A nanobody against a Methanobrevibacter protein adenylyltransferase

The surface our binder covers on this Methanobrevibacter protein adenylyltransferase has two parts: a helix near the start of the chain and a strand near its end, with adjoining loops. Both mix charged and hydrophobic side chains. Every structure and binding outcome here is a computed prediction, and none is measured.

The target sequence: MIQVSPDEMEIIINIIQKHAKNCKVLIFGSRLKGNNKKFSDLDLAFICNEGLGLKRRINLDIKFEESDLPYKVDVVDYNEASKEFKKIIDEKNKKIWDNSG

The starting nanobody: QVQLVESGGALVQPGGSLRLSCAASGFKGEIYLMRWYRQAPGKEREWVAGMIVGLDMTSYEDSVKGRFTISRDDARNTVYLQMNSLKPEDTAVYYCNVLGPDDYWGQGTQVTVSS

In silico complex, binder last:
Amino acid sequence: MIQVSPDEMEIIINIIQKHAKNCKVLIFGSRLKGNNKKFSDLDLAFICNEGLGLKRRINLDIKFEESDLPYKVDVVDYNEASKEFKKIIDEKNKKIWDNSG
Amino acid sequence: QVQLVESGGALVQPGGSLRLSCAASGFKGEIYLMRWYRQAPGKEREWVAGMIVGLDMTSYEDSVKGRFTISRDDARNTVYLQMNSLKPEDTAVYYCNVLGPDDYWGQGTQVTVSS
Repeated sequence: MIQVSPDEMEIIINIIQKHAKNCKVLIFGSRLKGNNKKFSDLDLAFICNEGLGLKRRINLDIKFEESDLPYKVDVVDYNEASKEFKKIIDEKNKKIWDNSG
Repeated sequence: QVQLVESGGALVQPGGSLRLSCAASGFKGEIYLMRWYRQAPGKEREWVAGMIVGLDMTSYEDSVKGRFTISRDDARNTVYLQMNSLKPEDTAVYYCNVLGPDDYWGQGTQVTVSS
């Protein structure tokens, strides 16, 4: 069960399509399991060829912050994540976008 | 090639019902959003209802909540908009929109709610 409303998900998907179209994007963390607080961060992992990169990561941070989402979005570049953090992401996630090829 | 064909638009009395259909064909890759928009004369096009494909999630603009229902027939690759309790302010051209890696629009179907 994903703790993201349908209209919030639409905002998220539109931002991904515009700014990270050729990536795979996963929800992980507390909002996937339903144990989140009302305003806890939404954790998104971006898996992109050659990595997400700092420029796109900063742009995504800005676009999510400018959006009408009622919580902060934590943008994670999977390629830059530690081995331990990758294991956490891989263990439990939900794919919401995949145009990575 | 990608093609979206809307149908079901008609002239109907206030309080009536209509079901709009949008047949989608030619898509390659995943479809993520299926949406309905409308444009009344002299107004900007506005979002009406949306569906997050694969997550079974729907959302509606406030003025249509409880009256309109978006649904999908996976076997026919068709999205529907069931419109009940229609009001004159629902009069508009209704457009189907599908978001995959790219954004696609239909040509529109006219809905007129009038006595």

Numbering runs sequentially along each chain and follows no antibody scheme. The nanobody's binding loops are CDR1, CDR2 and CDR3. Each design is made from, and compared with, the best so far, which we call the incumbent.

Problem. Is predicted binding lower or higher after changing the binder's arginine 35 to tyrosine in CDR1 and leucine 99 to tyrosine in CDR3?

Solution. Far lower, so the starting design stays. Arg35 forms a salt bridge with target Glu10 and a hydrogen bond with target Asn14, while Leu99 rests against target Gln17. The variant cannot be placed reliably on the target. Lost charge or added bulk could be responsible.

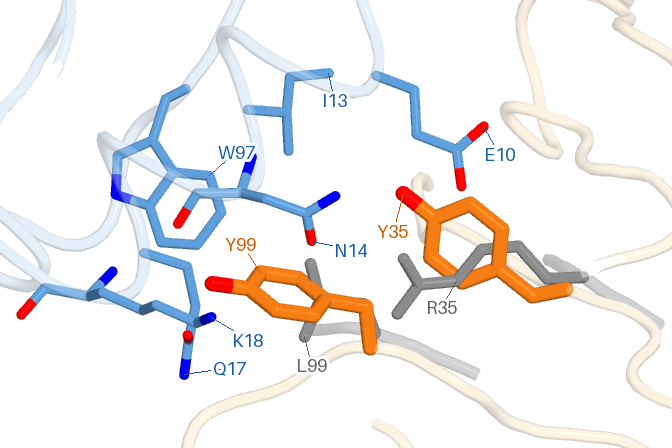
Arginine 35 to tyrosine and leucine 99 to tyrosine are overlaid on the incumbent's pose near target Glu10, Asn14 and Gln17, with old side chains gray, new ones orange and target residues blue. In every panel, a dashed line is a polar contact in that particular model; a bond that most other predictions lack is treated as absent in the text.

Problem. Does predicted binding rise after leucine 55 to phenylalanine and methionine 57 to glycine in CDR2, with leucine 99 to glutamine?

Solution. No, it falls steeply. Leu55 lies against target Ile2, Met9 and Lys94, Met57 against target Pro6, and Leu99 against target Gln17. No dependable arrangement emerges for the variant. Glycine and glutamine both give up hydrophobic surface, but we cannot single out one change.

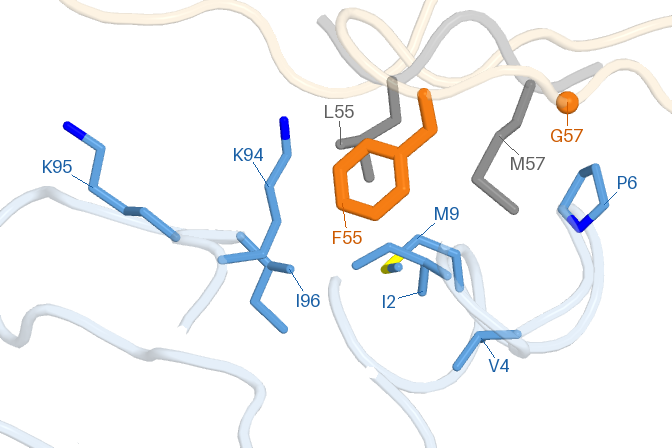
Leucine 55 to phenylalanine and methionine 57 to glycine appear with target Ile2, Pro6, Met9 and Lys94.

Problem. Is the effect of glycine 50 to serine and isoleucine 52 to valine, both in CDR2, on computed affinity positive, negative or null?

Solution. Positive, and this design becomes the incumbent. Gly50 only grazes target Glu10, whereas Ser50 hydrogen-bonds to it. Val52 keeps isoleucine's contact with target Met9 but leaves Glu10, and binder Met57 now reaches Met9 too. The pair plausibly gives the carboxylate a more polar neighborhood.

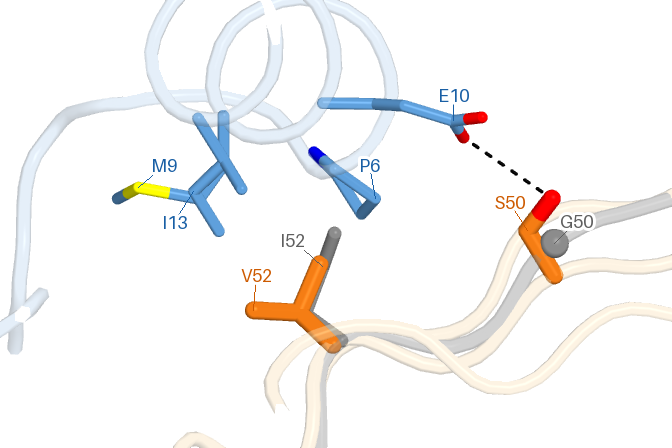
Glycine 50 to serine and isoleucine 52 to valine are shown beside target Met9 and Glu10.

Problem. Judge glycine 54 to glutamine in CDR2: does modelled binding drop?

Solution. No, it holds about steady, and the incumbent stays. Where glycine skims target Lys94, Gln54 makes a backbone hydrogen bond to it and leans on target Ile96. Elsewhere, binder Met57 trades target Met9 for Ser5, binder Ser59 loses a hydrogen bond to target Asp7, and binder Glu30 nears the like-charged target Asp98. Gains and losses seem to cancel.

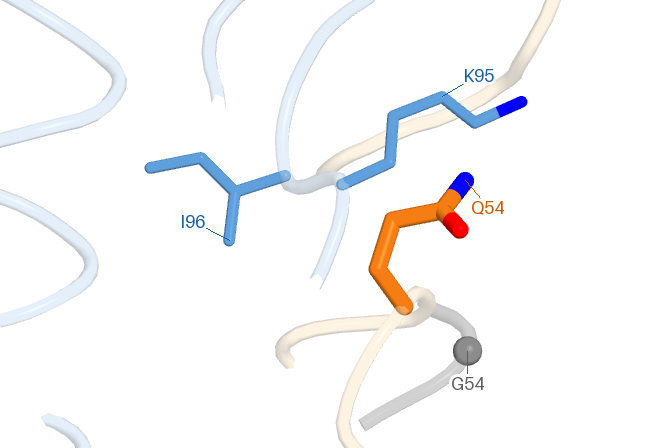
Glycine 54 to glutamine is shown with target Lys95 and Ile96.

Problem. Does tyrosine 32 to isoleucine, in CDR1, reduce the binder's predicted hold on the target?

Solution. Yes, the hold is reduced. Tyr32 sits against target Trp97 and hydrogen-bonds to the backbone of target Asp98. Isoleucine keeps the Trp97 contact and, along with binder Val52, reaches target Ile13, but its side chain cannot hydrogen-bond. The extra packing apparently fails to replace the ring and its hydroxyl.

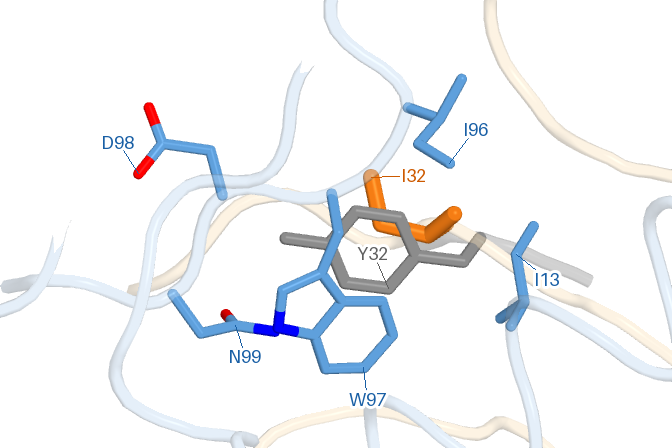
Tyrosine 32 to isoleucine appears among target Ile13, Trp97 and Asp98.

Problem. After leucine 55 to phenylalanine alone, is the binder expected to attach better than before?

Solution. Yes, it attaches better in the prediction, and Phe55 joins Ser50 and Val52 in the incumbent. The ring retains target Ile2 and Lys94 and exchanges Met9 for Ile96. A broader hydrophobic side chain may cover this edge of the strand more fully. Notice that its earlier companions, Gly57 and Gln99, may have masked this benefit.

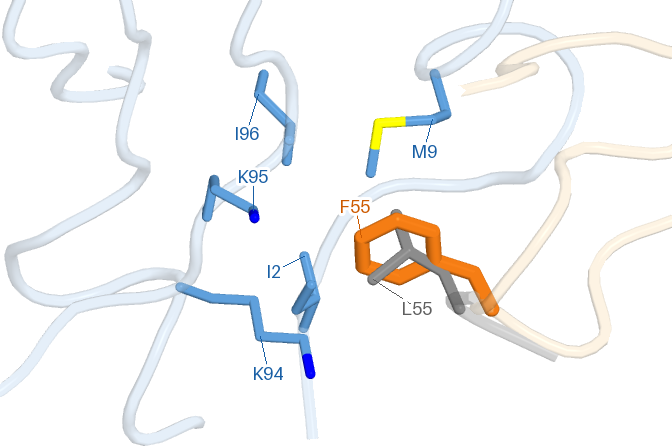
Leucine 55 to phenylalanine is shown with target Ile2, Met9, Lys94 and Ile96.

Problem. Is computed binding lower or higher after leucine 99 to asparagine and proline 101 to serine in CDR3?

Solution. Much lower. In the incumbent, Leu99 meets target Gln17, while Pro101 touches the target's Asn99 and uses its backbone to hydrogen-bond with target Gln17 and Lys21. The variant finds no trustworthy position. Losing leucine's packing and proline's rigidity may unsettle the loop.

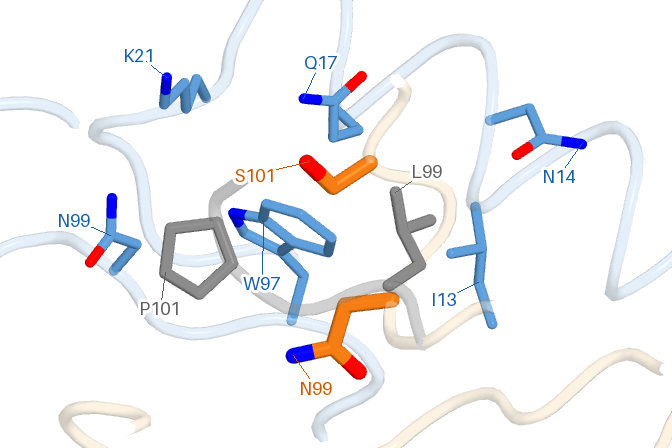
Leucine 99 to asparagine and proline 101 to serine are overlaid on the incumbent's pose near target Gln17, Lys21 and Trp97.

Problem. Does modelled binding rise after leucine 33 to methionine and arginine 35 to aspartate in CDR1, with methionine 57 to tryptophan?

Solution. No, it falls sharply, and the complex becomes uncertain. All three original residues face the target's helix: Leu33 meets its Glu10 and Ile13, Arg35 its Glu10 and Asn14, and Met57 its Pro6 and Met9. Aspartate would probably repel Glu10, though the other changes may also cost something.

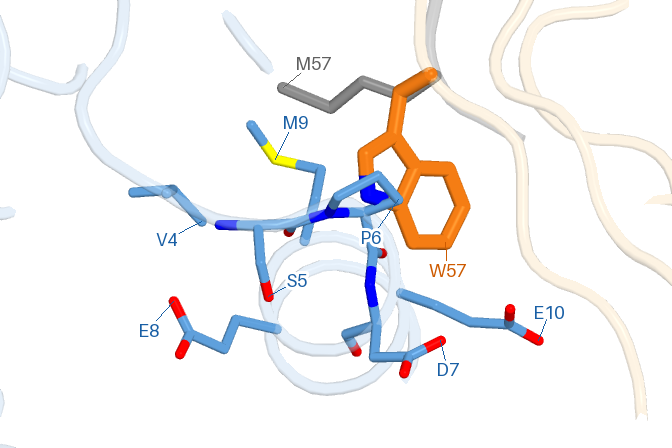
Methionine 57 to tryptophan is overlaid on the incumbent's pose near target Pro6 and Met9.

Problem. Take glutamate 30 to proline and tyrosine 32 to glutamate in CDR1, with threonine 58 to leucine in CDR2. Is the effect on predicted affinity positive, negative or null?

Solution. Strongly negative. Glu30's salt bridge with target Lys95 disappears, and proline merely brushes target Asp98. Glu32 still touches target Trp97 but lacks tyrosine's bond to the Asp98 backbone. Binder position 58 scarcely reaches target Pro6 either way, so the CDR1 losses are the likelier cause.

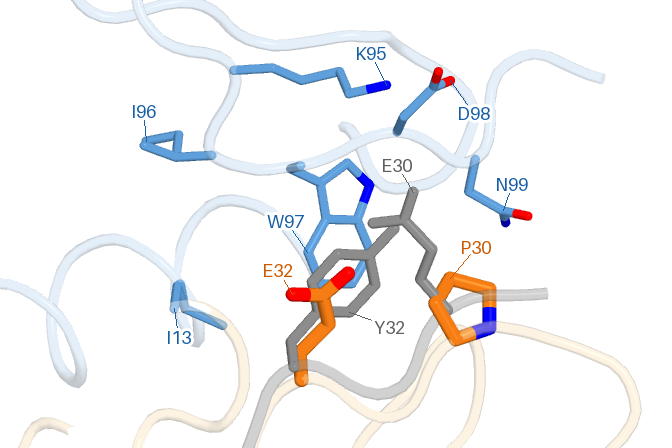
Glutamate 30 to proline and tyrosine 32 to glutamate appear with target Lys95, Trp97 and Asp98.

Problem. Judge tyrosine 32 to tryptophan: does computed binding drop?

Solution. Yes, it drops a long way. The larger ring spreads across target Lys95, Ile96, Trp97 and Asp98, yet loses the hydrogen bond to the Asp98 backbone. Isoleucine and glutamate lose it too, suggesting that this bond matters more than broad contact.

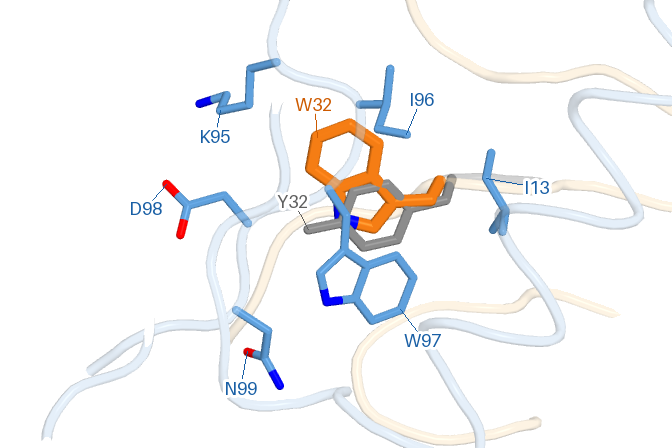
Tyrosine 32 to tryptophan is shown along target Lys95, Ile96, Trp97 and Asp98.

Problem. Does arginine 35 to glycine reduce the binder's expected hold?

Solution. Yes, greatly. Glycine makes no lasting contact, so the salt bridge to target Glu10 and the hydrogen bond to target Asn14 vanish. Binder Pro101 also loses its backbone bond to target Lys21. This single change isolates Arg35, whose charge and reach appear well suited to the helix.

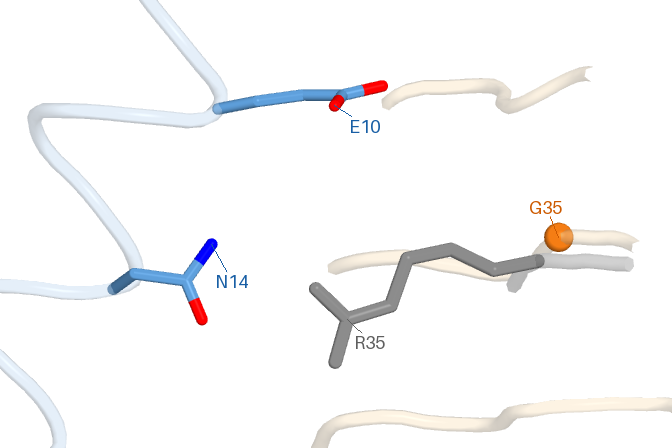
Arginine 35 to glycine is shown opposite target Glu10 and Asn14.

Problem. After valine 52 to phenylalanine, leucine 99 to histidine and proline 101 to tyrosine, is the binder predicted to attach better?

Solution. No, far less well. Val52 against target Met9, Leu99 against target Gln17, and Pro101 against target Asn99 all give way to aromatic rings. Crowding is a reasonable guess, but the variant's placement is too uncertain to show it.

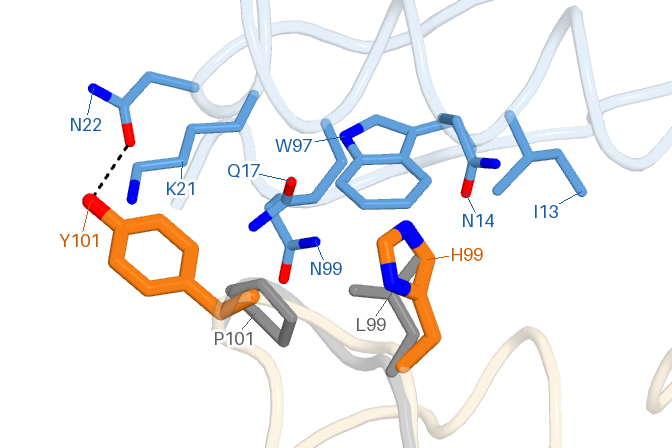
Leucine 99 to histidine and proline 101 to tyrosine appear with target Gln17, Lys21 and Trp97.

Problem. Is modelled binding lower or higher after valine 52 to phenylalanine and serine 59 to asparagine in CDR2, with proline 101 to tyrosine?

Solution. Far lower. Phe52 extends beyond target Met9 to Pro6, Glu10 and Ile13. Asn59 preserves the hydrogen bond to target Asp7, and Tyr101 preserves the backbone bonds to target Gln17 and Lys21, each adding some packing. Binder Glu30 does approach the negative target Asp98, but the contacts do not really explain so large a loss.

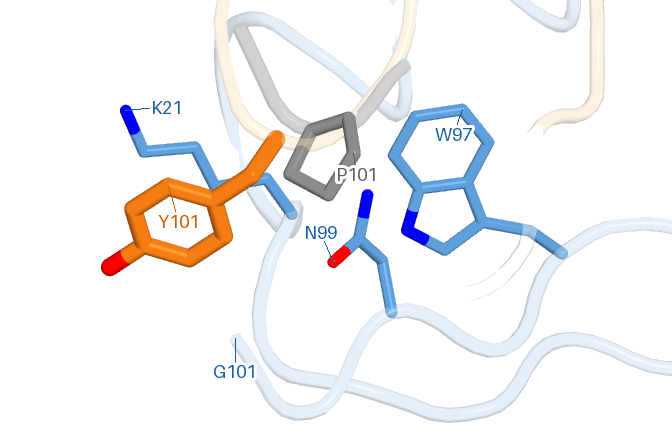
Proline 101 to tyrosine is shown with target Lys21, Trp97 and Asn99.

Problem. Does predicted binding rise after arginine 35 to serine, serine 50 to histidine and leucine 99 to histidine?

Solution. No, it falls heavily, with no credible bound arrangement. Both polar partners of target Glu10, Arg35 and Ser50, are replaced, along with the leucine beside target Gln17. Losing arginine could be enough, judging by its change to glycine.

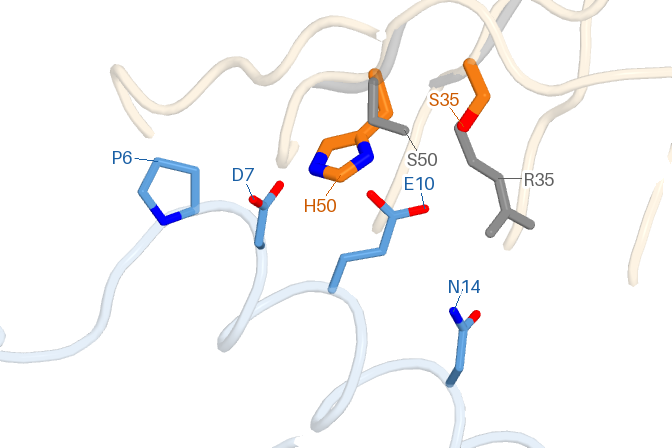
Arginine 35 to serine and serine 50 to histidine are overlaid on the incumbent's pose near target Glu10 and Asn14.

Problem. Is the effect of arginine 35 to histidine, valine 52 to alanine and leucine 99 to lysine on computed affinity positive, negative or null?

Solution. Negative, though less severely than in the other designs lacking Arg35. His35 hydrogen-bonds to target Glu10, while Lys99 leaves target Gln17 and takes over arginine's bonds to Glu10 and Asn14. Ala52 touches target Pro6 as well as Met9, but binder Met57 loses both, and binder Ser50 loses its bond to Glu10. A positive charge supplied from another loop may compensate in part.

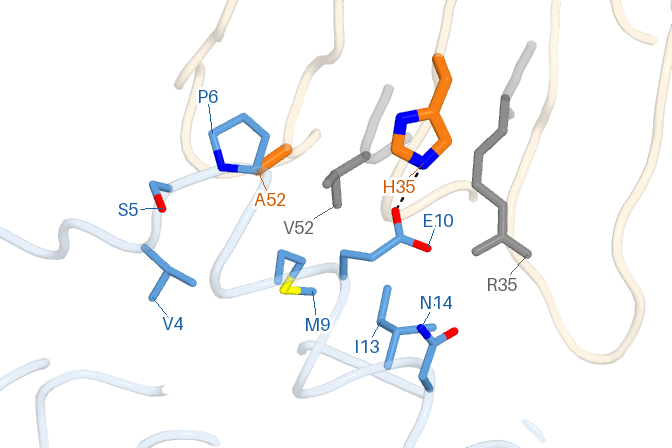
Arginine 35 to histidine and valine 52 to alanine appear with target Pro6, Met9, Glu10 and Asn14.

Problem. Judge arginine 35 to asparagine, together with glycine 100 to leucine in CDR3: does expected binding drop?

Solution. Yes, drastically, and the variant settles into no convincing position. Neutral, shorter asparagine cannot reproduce the salt bridge to target Glu10. Gly100 lightly touches target Gln17 and Trp97, and whether leucine fits there remains unresolved.

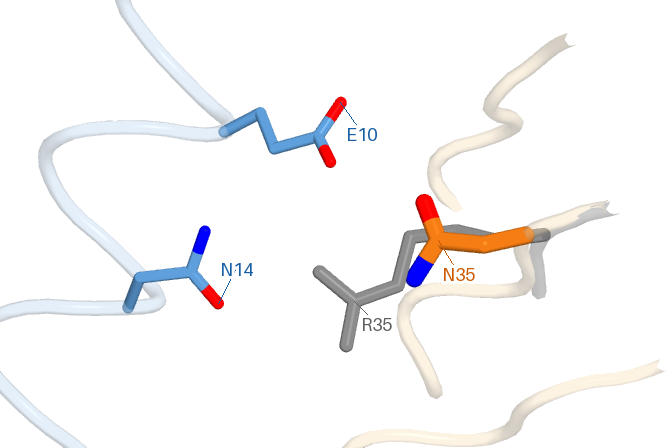
Arginine 35 to asparagine is overlaid on the incumbent's pose near target Glu10 and Asn14.

Problem. Do glycine 29 to lysine in CDR1, glycine 54 to glutamine and glycine 100 to serine reduce the predicted hold?

Solution. No, it becomes firmer, and this design takes over as incumbent. Neither Gly29 nor Gly54 has a stable contact beforehand. Now Lys29 hydrogen-bonds to target Asn99, and Gln54 to the backbone of target Lys95. Ser100 makes no lasting contact, while binder Pro101 trades its bond to target Lys21 for packing against Lys21 and Trp97. The new bonds plausibly help, but Gln54 alone was neutral in an earlier incumbent, so the credit belongs to the set.

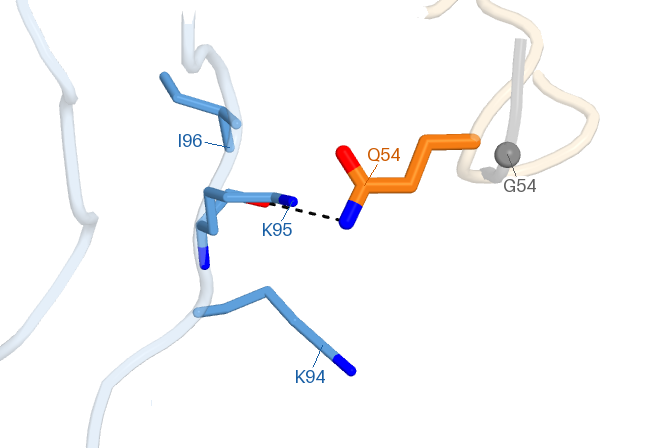
Glycine 54 to glutamine is shown beside target Lys94, Lys95 and Ile96.

This incumbent is the best design overall, with a confidently modelled interface and far better predicted binding than the start. It carries glycine 29 to lysine, glycine 50 to serine, isoleucine 52 to valine, glycine 54 to glutamine, leucine 55 to phenylalanine and glycine 100 to serine.

Its sequence: QVQLVESGGALVQPGGSLRLSCAASGFKKEIYLMRWYRQAPGKEREWVASMVVQFDMTSYEDSVKGRFTISRDDARNTVYLQMNSLKPEDTAVYYCNVLSPDDYWGQGTQVTVSS

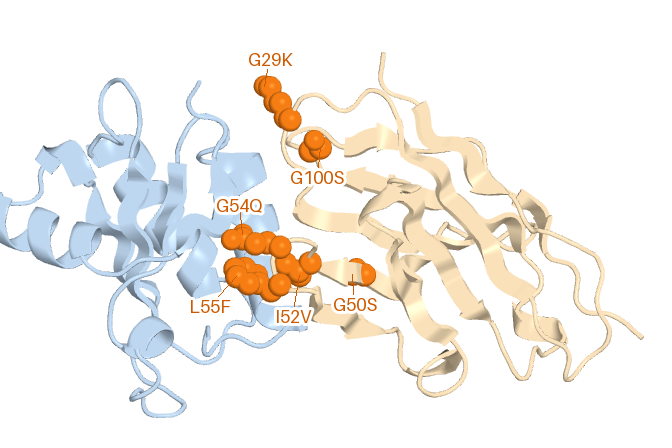
The whole final complex shows the target in pale blue and the binder in pale orange, with side chains that differ from the start as orange spheres.

What, then, does this target want from a binder? Along its helix, the predictions favor a long, positive Arg35 facing target Glu10, supported by the pairing of a small hydrogen-bonding Ser50 with a compact Val52. Around them, the best design keeps hydrophobic Leu33 and Met57 over target Ile13, Pro6 and Met9, and polar Ser59 at target Asp7.

Along the strand, they favor Tyr32, which both meets target Trp97 and bonds to the target backbone, and aromatic Phe55 against target Ile2, Met9, Lys94 and Ile96. Lys29, Gln54 and Ser100 are favored as a group. The binder's Glu30 and Asp102 retain salt bridges to target Lys95 and Lys21, respectively.

The predictions argue against replacing Arg35 or Tyr32. They also counsel keeping the binder's nonpolar Leu99 and Pro101 and avoiding bulk at its position 52, though that evidence comes only from combined changes. Above all, they do not reward extra packing that costs a well-placed hydrogen bond or salt bridge.